Researcher: Which surface does the minibinder cover on our target, the Rv2175c C-terminal domain-containing protein from Arthrobacter?

Target sequence: MNDRDTHQRHSSHPAAASRSVPSGKAAQALWQAMEKDGLYTITEAALRLGFGYGPNARASRLTGKGKVLAVKRGDKFLYPAFQFDEPGGRLLPAVKDVIRMGRSAGWTDEQVALWFYATNRSLRGKRPVEVRDDEEQLIGTAQKDMAG

Starting binder: SEEERRRRLRAFVKKDEKISKLIDKGLSLVLDPDEDDLDVSDEEFDLLDVDDIDEDAAKEYARRQGMDPDEAYREYIGSIRKAREVIREKLARQ

Computed backbone of the complex, before any changes:
């Protein structure tokens, strides 16, 4: 996070609850659910997008991180599987827009990832990851939670 | 001959240096389709013709990298096709 608020004393920033992202033990359970669904290396993520770097592994660099969630697990950046449309070989379009909205609201990629796995009142207790193919519902939910 | 095999391998590696850059551009476009205009010449685009790839050389290169040559070749050809498709679509919109 390079953009820090240096005037905390008179802050009018939204309360932590407005971000709808759990912490502590609740966050640990969400990380475990995400890991069960899959966390890809950069090479695996590229393959999901239709780009195998077979004889030249050096071409595995992802240059457009602005559109892809990358979460730090240990010393590695990994790419959560839920953002990929495996049959289509692309990123899910609505997921891409939600990532942009979250970053614009000052959320870290980890917070955006956890938001996808947390039960959500606007979804009647479903997780956003469960409706990731429903562009209108997903974006509408994100607008409610991530609006500054 | 061994000399001819080495010659073909060097030619493949030199061509692959250019193809790999195009594959990287294709991946970048999938990740961010709204990027600035793509600077790919007709000559560069023509490199993405899978019929022109030296399969034996590509498999030999994959072997030297410790890869399964058949799997690596299929992935390489797939990446060229995907990059060609994505780049073609971007150039048409510019």
């Amino acid at each position: 996070m390079n953009d820090r608020d240096t005037h905390q004393r008179h802050s009018s920033h939204p309360a932590a609850a407005s971000r709808s992202v759990p912490s502590g033990k609740a966050a640990q359970a969400l990380w475990q659910a995400m890991e069960k669904d899959g966390l890809y290396t950069i090479t695996e993520a590229a393959l999901r997008l239709g780009f195998g770097y077979g004889p030249n592994a050096r071409a595995s660099r992802l240059t457009g991180k602005g559109k892809v969630l990358a979460v730090k697990r240990g010393d590695k950046f990994l790419y959560p599987a839920f953002q990929f449309d495996e049959p289509g070989g692309r990123l899910l379009p609505a997921v891409k827009d939600v990532i942009r909205m979250g970053r614009s609201a000052g959320w870290t990629d980890e917070q955006v990832a956890l938001w996808f796995y947390a039960t959500n009142r606007s979804l009647r207790g479903k997780r956003p990851v469960e409706v990731r193919d429903d562009e209108e519902q997903l974006i509408g939910t994100a607008q409610k939670d991530m609006a500054g | 001959s061994e000399e001819e095999r080495r010659r073909r391998l060097r030619a493949f590696v030199k061509k692959d240096e250019k193809i790999s850059k195009l594959i990287d551009k294709g991946l970048s476009l999938v990740l961010d389709p709204d990027e600035d205009d793509l600077d790919v010449s007709d000559e560069e685009f023509d490199l993405l013709d899978v019929d022109d790839i030296d399969e034996d050389a590509a498999k030999e290169y994959a072997r030297r990298q410790g890869m399964d040559p058949d799997e690596a070749y299929r992935e390489y050809i797939g990446s060229i096709r995907k990059a060609r498709e994505v780049i073609r679509e971007k150039l048409a919109r510019q």

Modeller: Mostly loops, running from target Phe51 through Pro55 to Lys67, along with nearby Leu49 and Leu91. The binder meets them chiefly with its first and fourth helices. All structures and binding effects here are computed, and none is measured.

Researcher: Take Gly26Lys, in the binder's first helix. The glycine just grazes target Phe51.

Modeller: That mutant ranks far worse, with no reliable bound arrangement. A long, charged side chain probably has no room beside the aromatic ring.

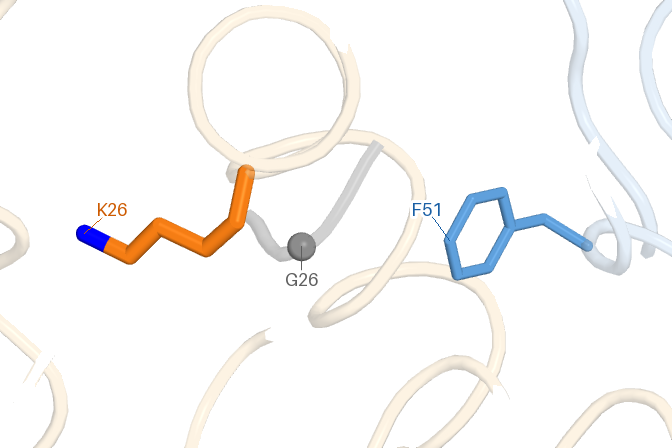
Gly26Lys beside target Phe51, with the old side chain gray, the new one orange and target residues blue. In every panel, a dashed line is a polar contact in that particular model; the text follows the consensus of the predictions, so the two can differ.

Researcher: What about Leu27Ile? The leucine rests against target Leu49, Phe51 and Leu62.

Modeller: It is predicted to be harmful, and the binder finds no dependable placement. Isoleucine is equally greasy but branches nearer the backbone, so this patch may require leucine's shape.

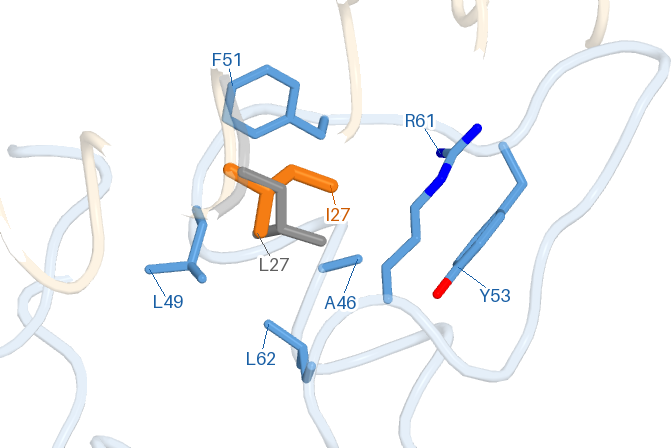
Leu27Ile amid target Leu49, Phe51 and Leu62.

Researcher: And Ile23Leu, a turn earlier? The isoleucine contacts target Phe51 and Tyr53.

Modeller: This ranks better and becomes the working design. Leu23 keeps only the Tyr53 contact, but binder Tyr76 now meets that ring too, and binder Gln65 hydrogen-bonds to the backbone of target Pro55. Leucine may suit the helix better and let its neighbors settle.

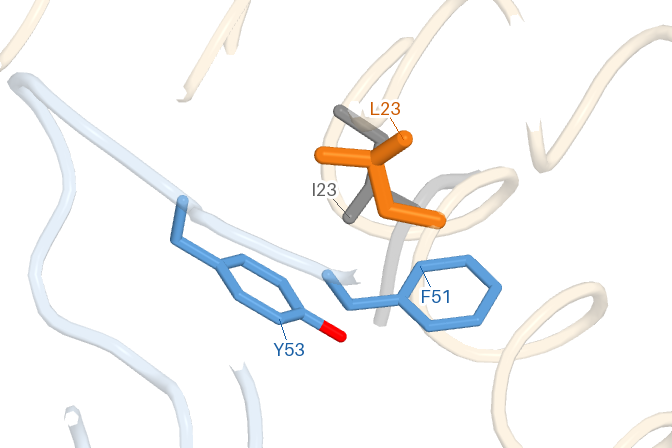
Ile23Leu near target Phe51 and Tyr53.

Researcher: Next is Asp16Asn + Ala58Leu + Ser79Val. Asp16 hydrogen-bonds to target Asn56, and Ala58 brushes target Pro55. Ser79, in the fourth helix, lies against target Phe51 and hydrogen-bonds to the Gly52 backbone.

Modeller: The calculation strongly disfavors the combination and yields no trustworthy complex. Valine lacks serine's hydrogen-bonding hydroxyl, but any of these replacements could be responsible.

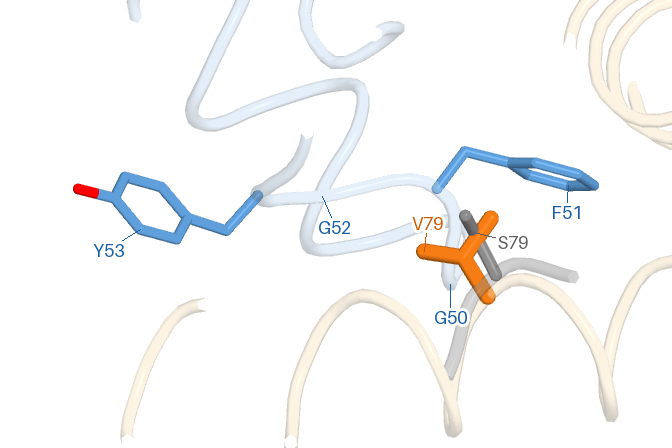
Ser79Val beside target Phe51 and Gly52.

Researcher: How does Ser79Met fare alone, at that same contact with target Phe51 and Gly52?

Modeller: It is predicted to impair binding severely, leaving the placement uncertain. Like valine, methionine is larger than serine and has no hydroxyl, which suggests that this spot needs a small hydrogen-bonding side chain.

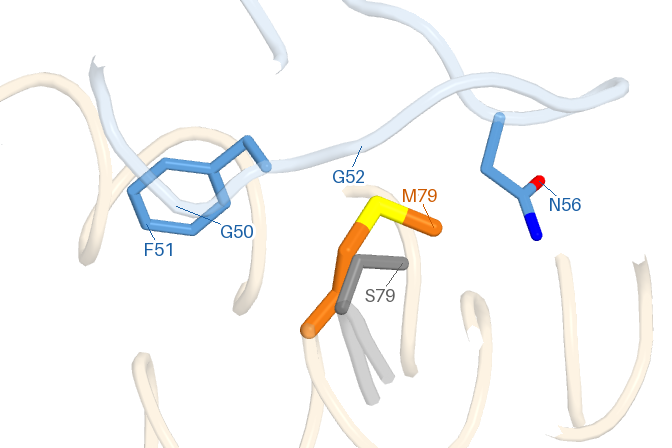
Ser79Met next to target Phe51 and Gly52.

Researcher: Consider Leu27His. In the working design, the leucine sits on target Leu49 and Phe51.

Modeller: It ranks much worse, without a convincing bound structure. A polar ring is probably a poor match for this oily patch. Together with the isoleucine result, that suggests both shape and hydrophobicity matter.

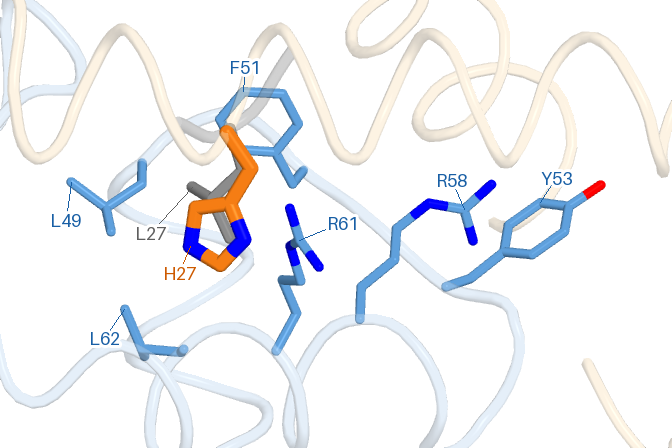
Leu27His facing target Leu49 and Phe51.

Researcher: Lys82Gln is in the fourth helix. The lysine lies along target Gly50 and Phe51 and hydrogen-bonds to the Leu49 backbone.

Modeller: The calculation disfavors it, although glutamine preserves those contacts. Elsewhere, binder Val13 gains target Pro55 and Asn56, while binder Asp32 loses a salt bridge to target Lys96. Lysine's charge may suit the nearby backbone oxygens, but the contacts give no clear explanation.

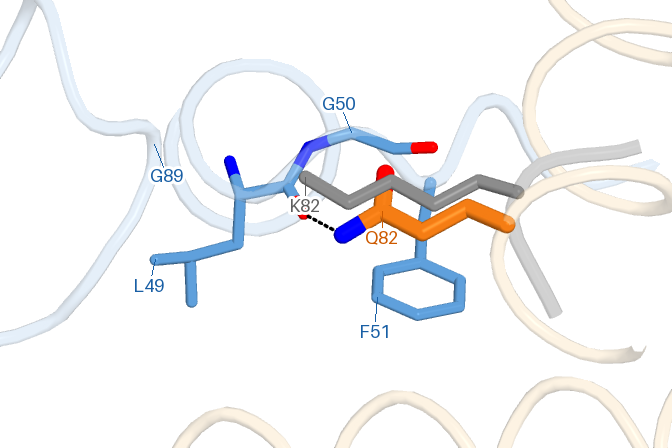
Lys82Gln by target Leu49, Gly50 and Phe51.

Researcher: What happens with Ala72Gln, in the same helix? The alanine touches target Gly54.

Modeller: It is predicted to be helpful and joins the working design. Gln72 itself makes no lasting target contact here, while binder Val13 and Asp16 move onto target Pro55. Much the same rearrangement accompanies Lys82Gln, so it doesn't account for the gain.

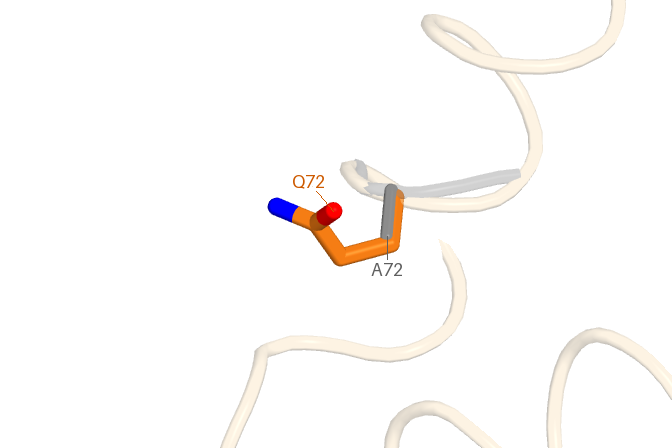
Ala72Gln, with the old binder overlaid on the new pose and no target residue close enough to draw.

Researcher: Now Asp16Ser + Leu23Ile + Leu31Val. Asp16 contacts target Gly54 and Pro55 and hydrogen-bonds to Asn56. Leu23 skims target Phe51 and Gly52, and Leu31 nestles among target Leu49, Leu62, Val68 and Leu91.

Modeller: This mutant ranks worse. Ser16 retains a bond to Asn56 and Ile23 rests on Phe51, but Val31 reaches only target Lys67 and Val68. Losing the target's leucines plausibly hurts, as may undoing Ile23Leu, though the effects can't be separated.

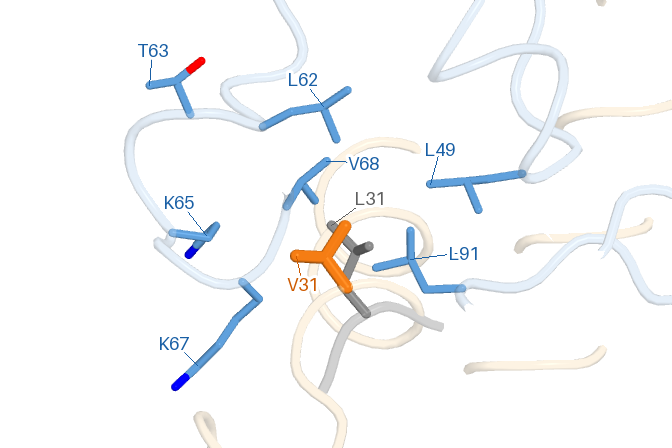
Leu31Val near target Leu62, Lys67, Val68 and Leu91.

Researcher: And Ser20Asp, in the first helix? The serine touches target Asn56 and hydrogen-bonds to its backbone.

Modeller: It is predicted to improve binding, so it is carried forward. Asp20 forms a salt bridge and a backbone hydrogen bond with target Arg61, which binder Leu23 now touches too. Pairing with that positive charge likely outweighs the contacts lost at Asn56.

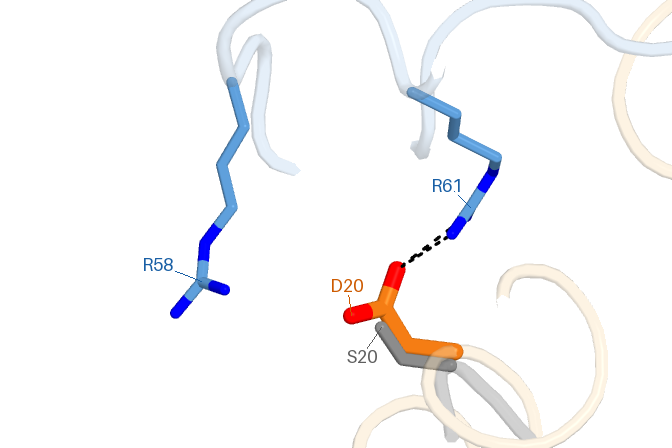
Ser20Asp near target Arg58 and Arg61, with the old binder overlaid on the new pose.

Researcher: Met67Leu lies in a binder loop, where the methionine meets target Ala57.

Modeller: The prediction is that it's harmful. Leucine loses Ala57 and only brushes target Pro55. Despite new contacts elsewhere, methionine's longer, more flexible chain may fit this edge better.

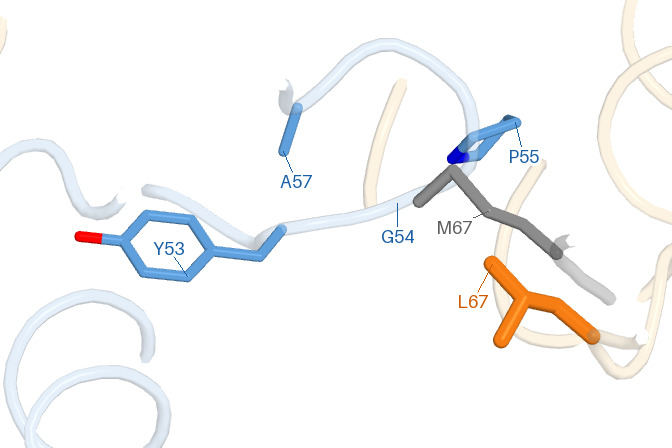
Met67Leu near target Pro55 and Ala57.

Researcher: What of Leu31Trp + Glu35Ala + Glu75Lys? Leu31 contacts target Leu62, Lys65, Lys67 and Leu91. Glu35 forms a salt bridge with target Lys67, and Glu75 touches target Leu47.

Modeller: Together they rank far worse, and the binder shifts. Trp31 reaches toward target Ala45 and Tyr79, Ala35 gives up the salt bridge, and Lys75 adds target Gly52. Binder Asp20 and Leu23 lose contacts with target Arg61. Tryptophan's bulk may force the shift, but it isn't tested alone.

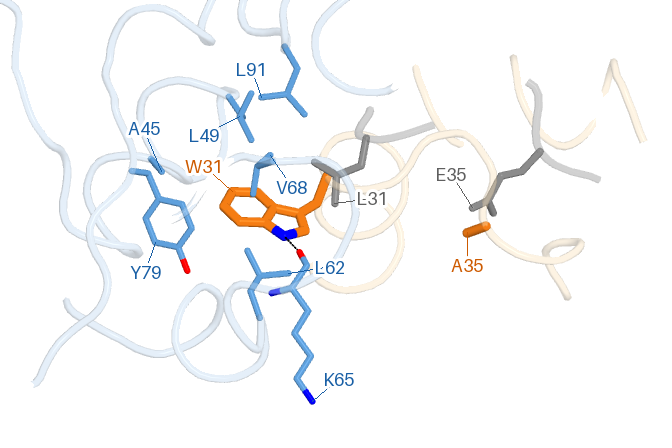
Leu31Trp + Glu35Ala, with target Ala45, Leu62, Tyr79 and Leu91.

Researcher: Then Ser28Asp + Glu35Arg + Leu38Ile. Ser28 is just within reach of target Lys65, Glu35 pairs with target Lys67, and Leu38, in a loop, has no regular target partner.

Modeller: The calculation favors this set, and all of it enters the working design. Asp28 makes a salt bridge with Lys65, binder Val30 gains target Phe51, and neither Arg35 nor Ile38 holds a target contact. The new charge pair is a plausible reason, though unproven. The Glu35 bridge appears dispensable here.

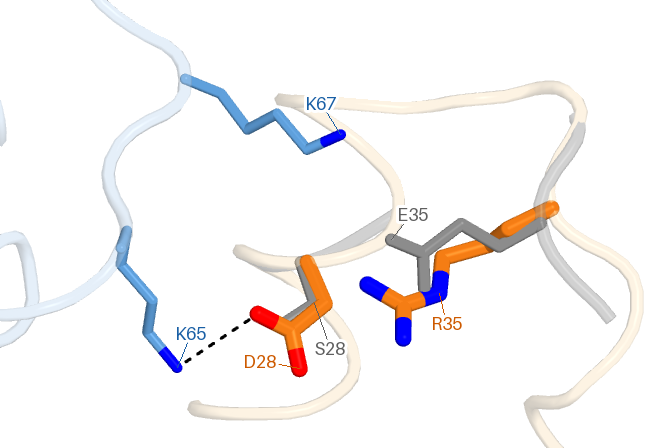
Ser28Asp + Glu35Arg near target Lys65 and Lys67.

Researcher: How about Asp20Tyr + Gln72Lys + Glu75Arg? Asp20 pairs with target Arg61. Gln72 by now touches target Pro55 and hydrogen-bonds to the Tyr53 backbone, while Glu75 grazes target Gly52 and Tyr53.

Modeller: That is predicted to be very harmful, and the binder changes position. Tyr20 turns to target Gly54 and Ala57, Lys72 leans on Tyr53 without the hydrogen bond, and Arg75 meets Gly52. Losing the Arg61 bridge and adding positive charge against a basic surface could both contribute.

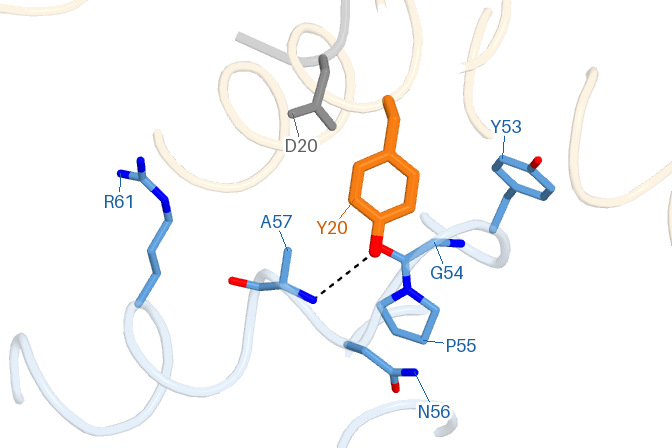
Asp20Tyr near target Gly54, Ala57 and Arg61.

Researcher: Take Leu23Tyr. The leucine currently lies against target Arg61.

Modeller: It is strongly disfavored by the calculation. Tyr23 contacts target Arg58 instead, while binder Leu27 loses target Leu49 and binder Ala83 loses target Phe51. The larger ring probably disturbs the seating of the surrounding helices.

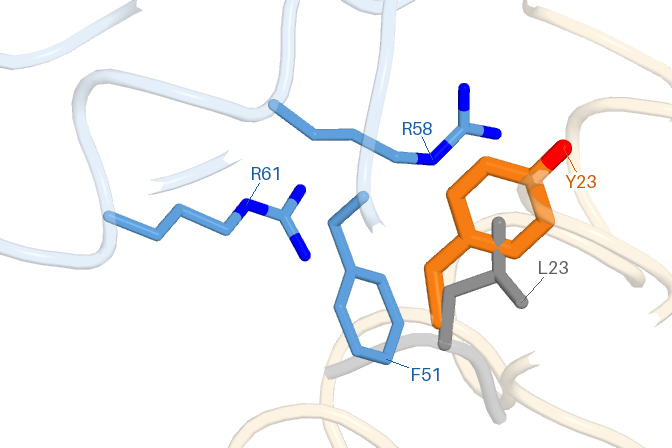
Leu23Tyr among target Phe51, Arg58 and Arg61.

Researcher: And Leu31Tyr, where the leucine sits between target Leu62, Lys65, Lys67 and Leu91?

Modeller: It ranks far worse, and no credible complex emerges. The pocket seems sized for leucine, which agrees with the mixed mutants containing valine or tryptophan there.

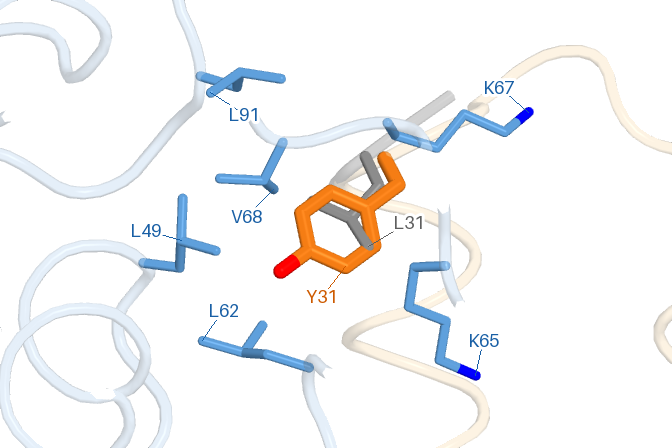
Leu31Tyr among target Leu62, Lys65, Lys67 and Leu91.

Researcher: Which design comes out best overall?

Modeller: The one carrying Ser20Asp + Ile23Leu + Ser28Asp + Glu35Arg + Leu38Ile + Ala72Gln. It ranks far better than the start, with a confidently predicted interface.

Its sequence: SEEERRRRLRAFVKKDEKIDKLLDKGLDLVLDPDRDDIDVSDEEFDLLDVDDIDEDAAKEYARRQGMDPDEQYREYIGSIRKAREVIREKLARQ

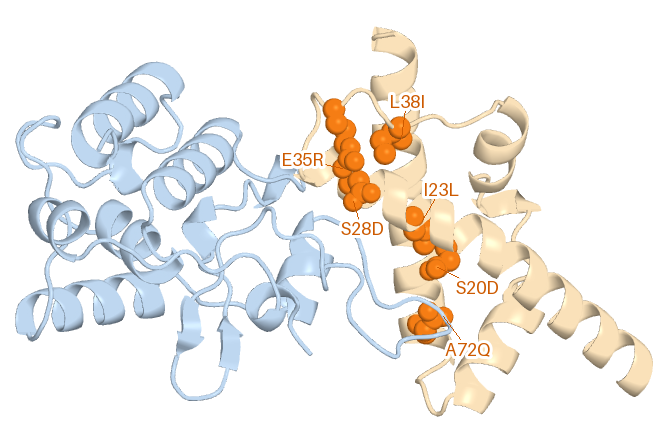
The final complex, with the target pale blue, the binder pale orange and side chains that differ from the start as orange spheres.

Researcher: So what does this target want from a binder?

Modeller: The predictions favor a close-fitting hydrophobic center on the first helix. Binder Leu27, Val30 and Leu31 together cover target Leu49, Phe51, Leu62 and Leu91, with leucine also preferred at binder position 23. Acidic side chains line the edge: binder Asp20 and Asp24 pair with target Arg61, Asp24 and Asp28 with target Lys65, and Asp32 with target Lys67 and Lys96.

From the fourth helix, the favored design hydrogen-bonds to the target's loop backbone through small Ser79, polar Gln72 and long, positive Lys82. Binder Phe12, Tyr61 and Tyr76 set aromatic rings against target Pro55, and methionine is preferred to leucine at binder position 67.

In the binder, the predictions argue against tyrosine at 23 or 31, isoleucine or histidine at 27, and long side chains at the apparently tight positions 26 and 79.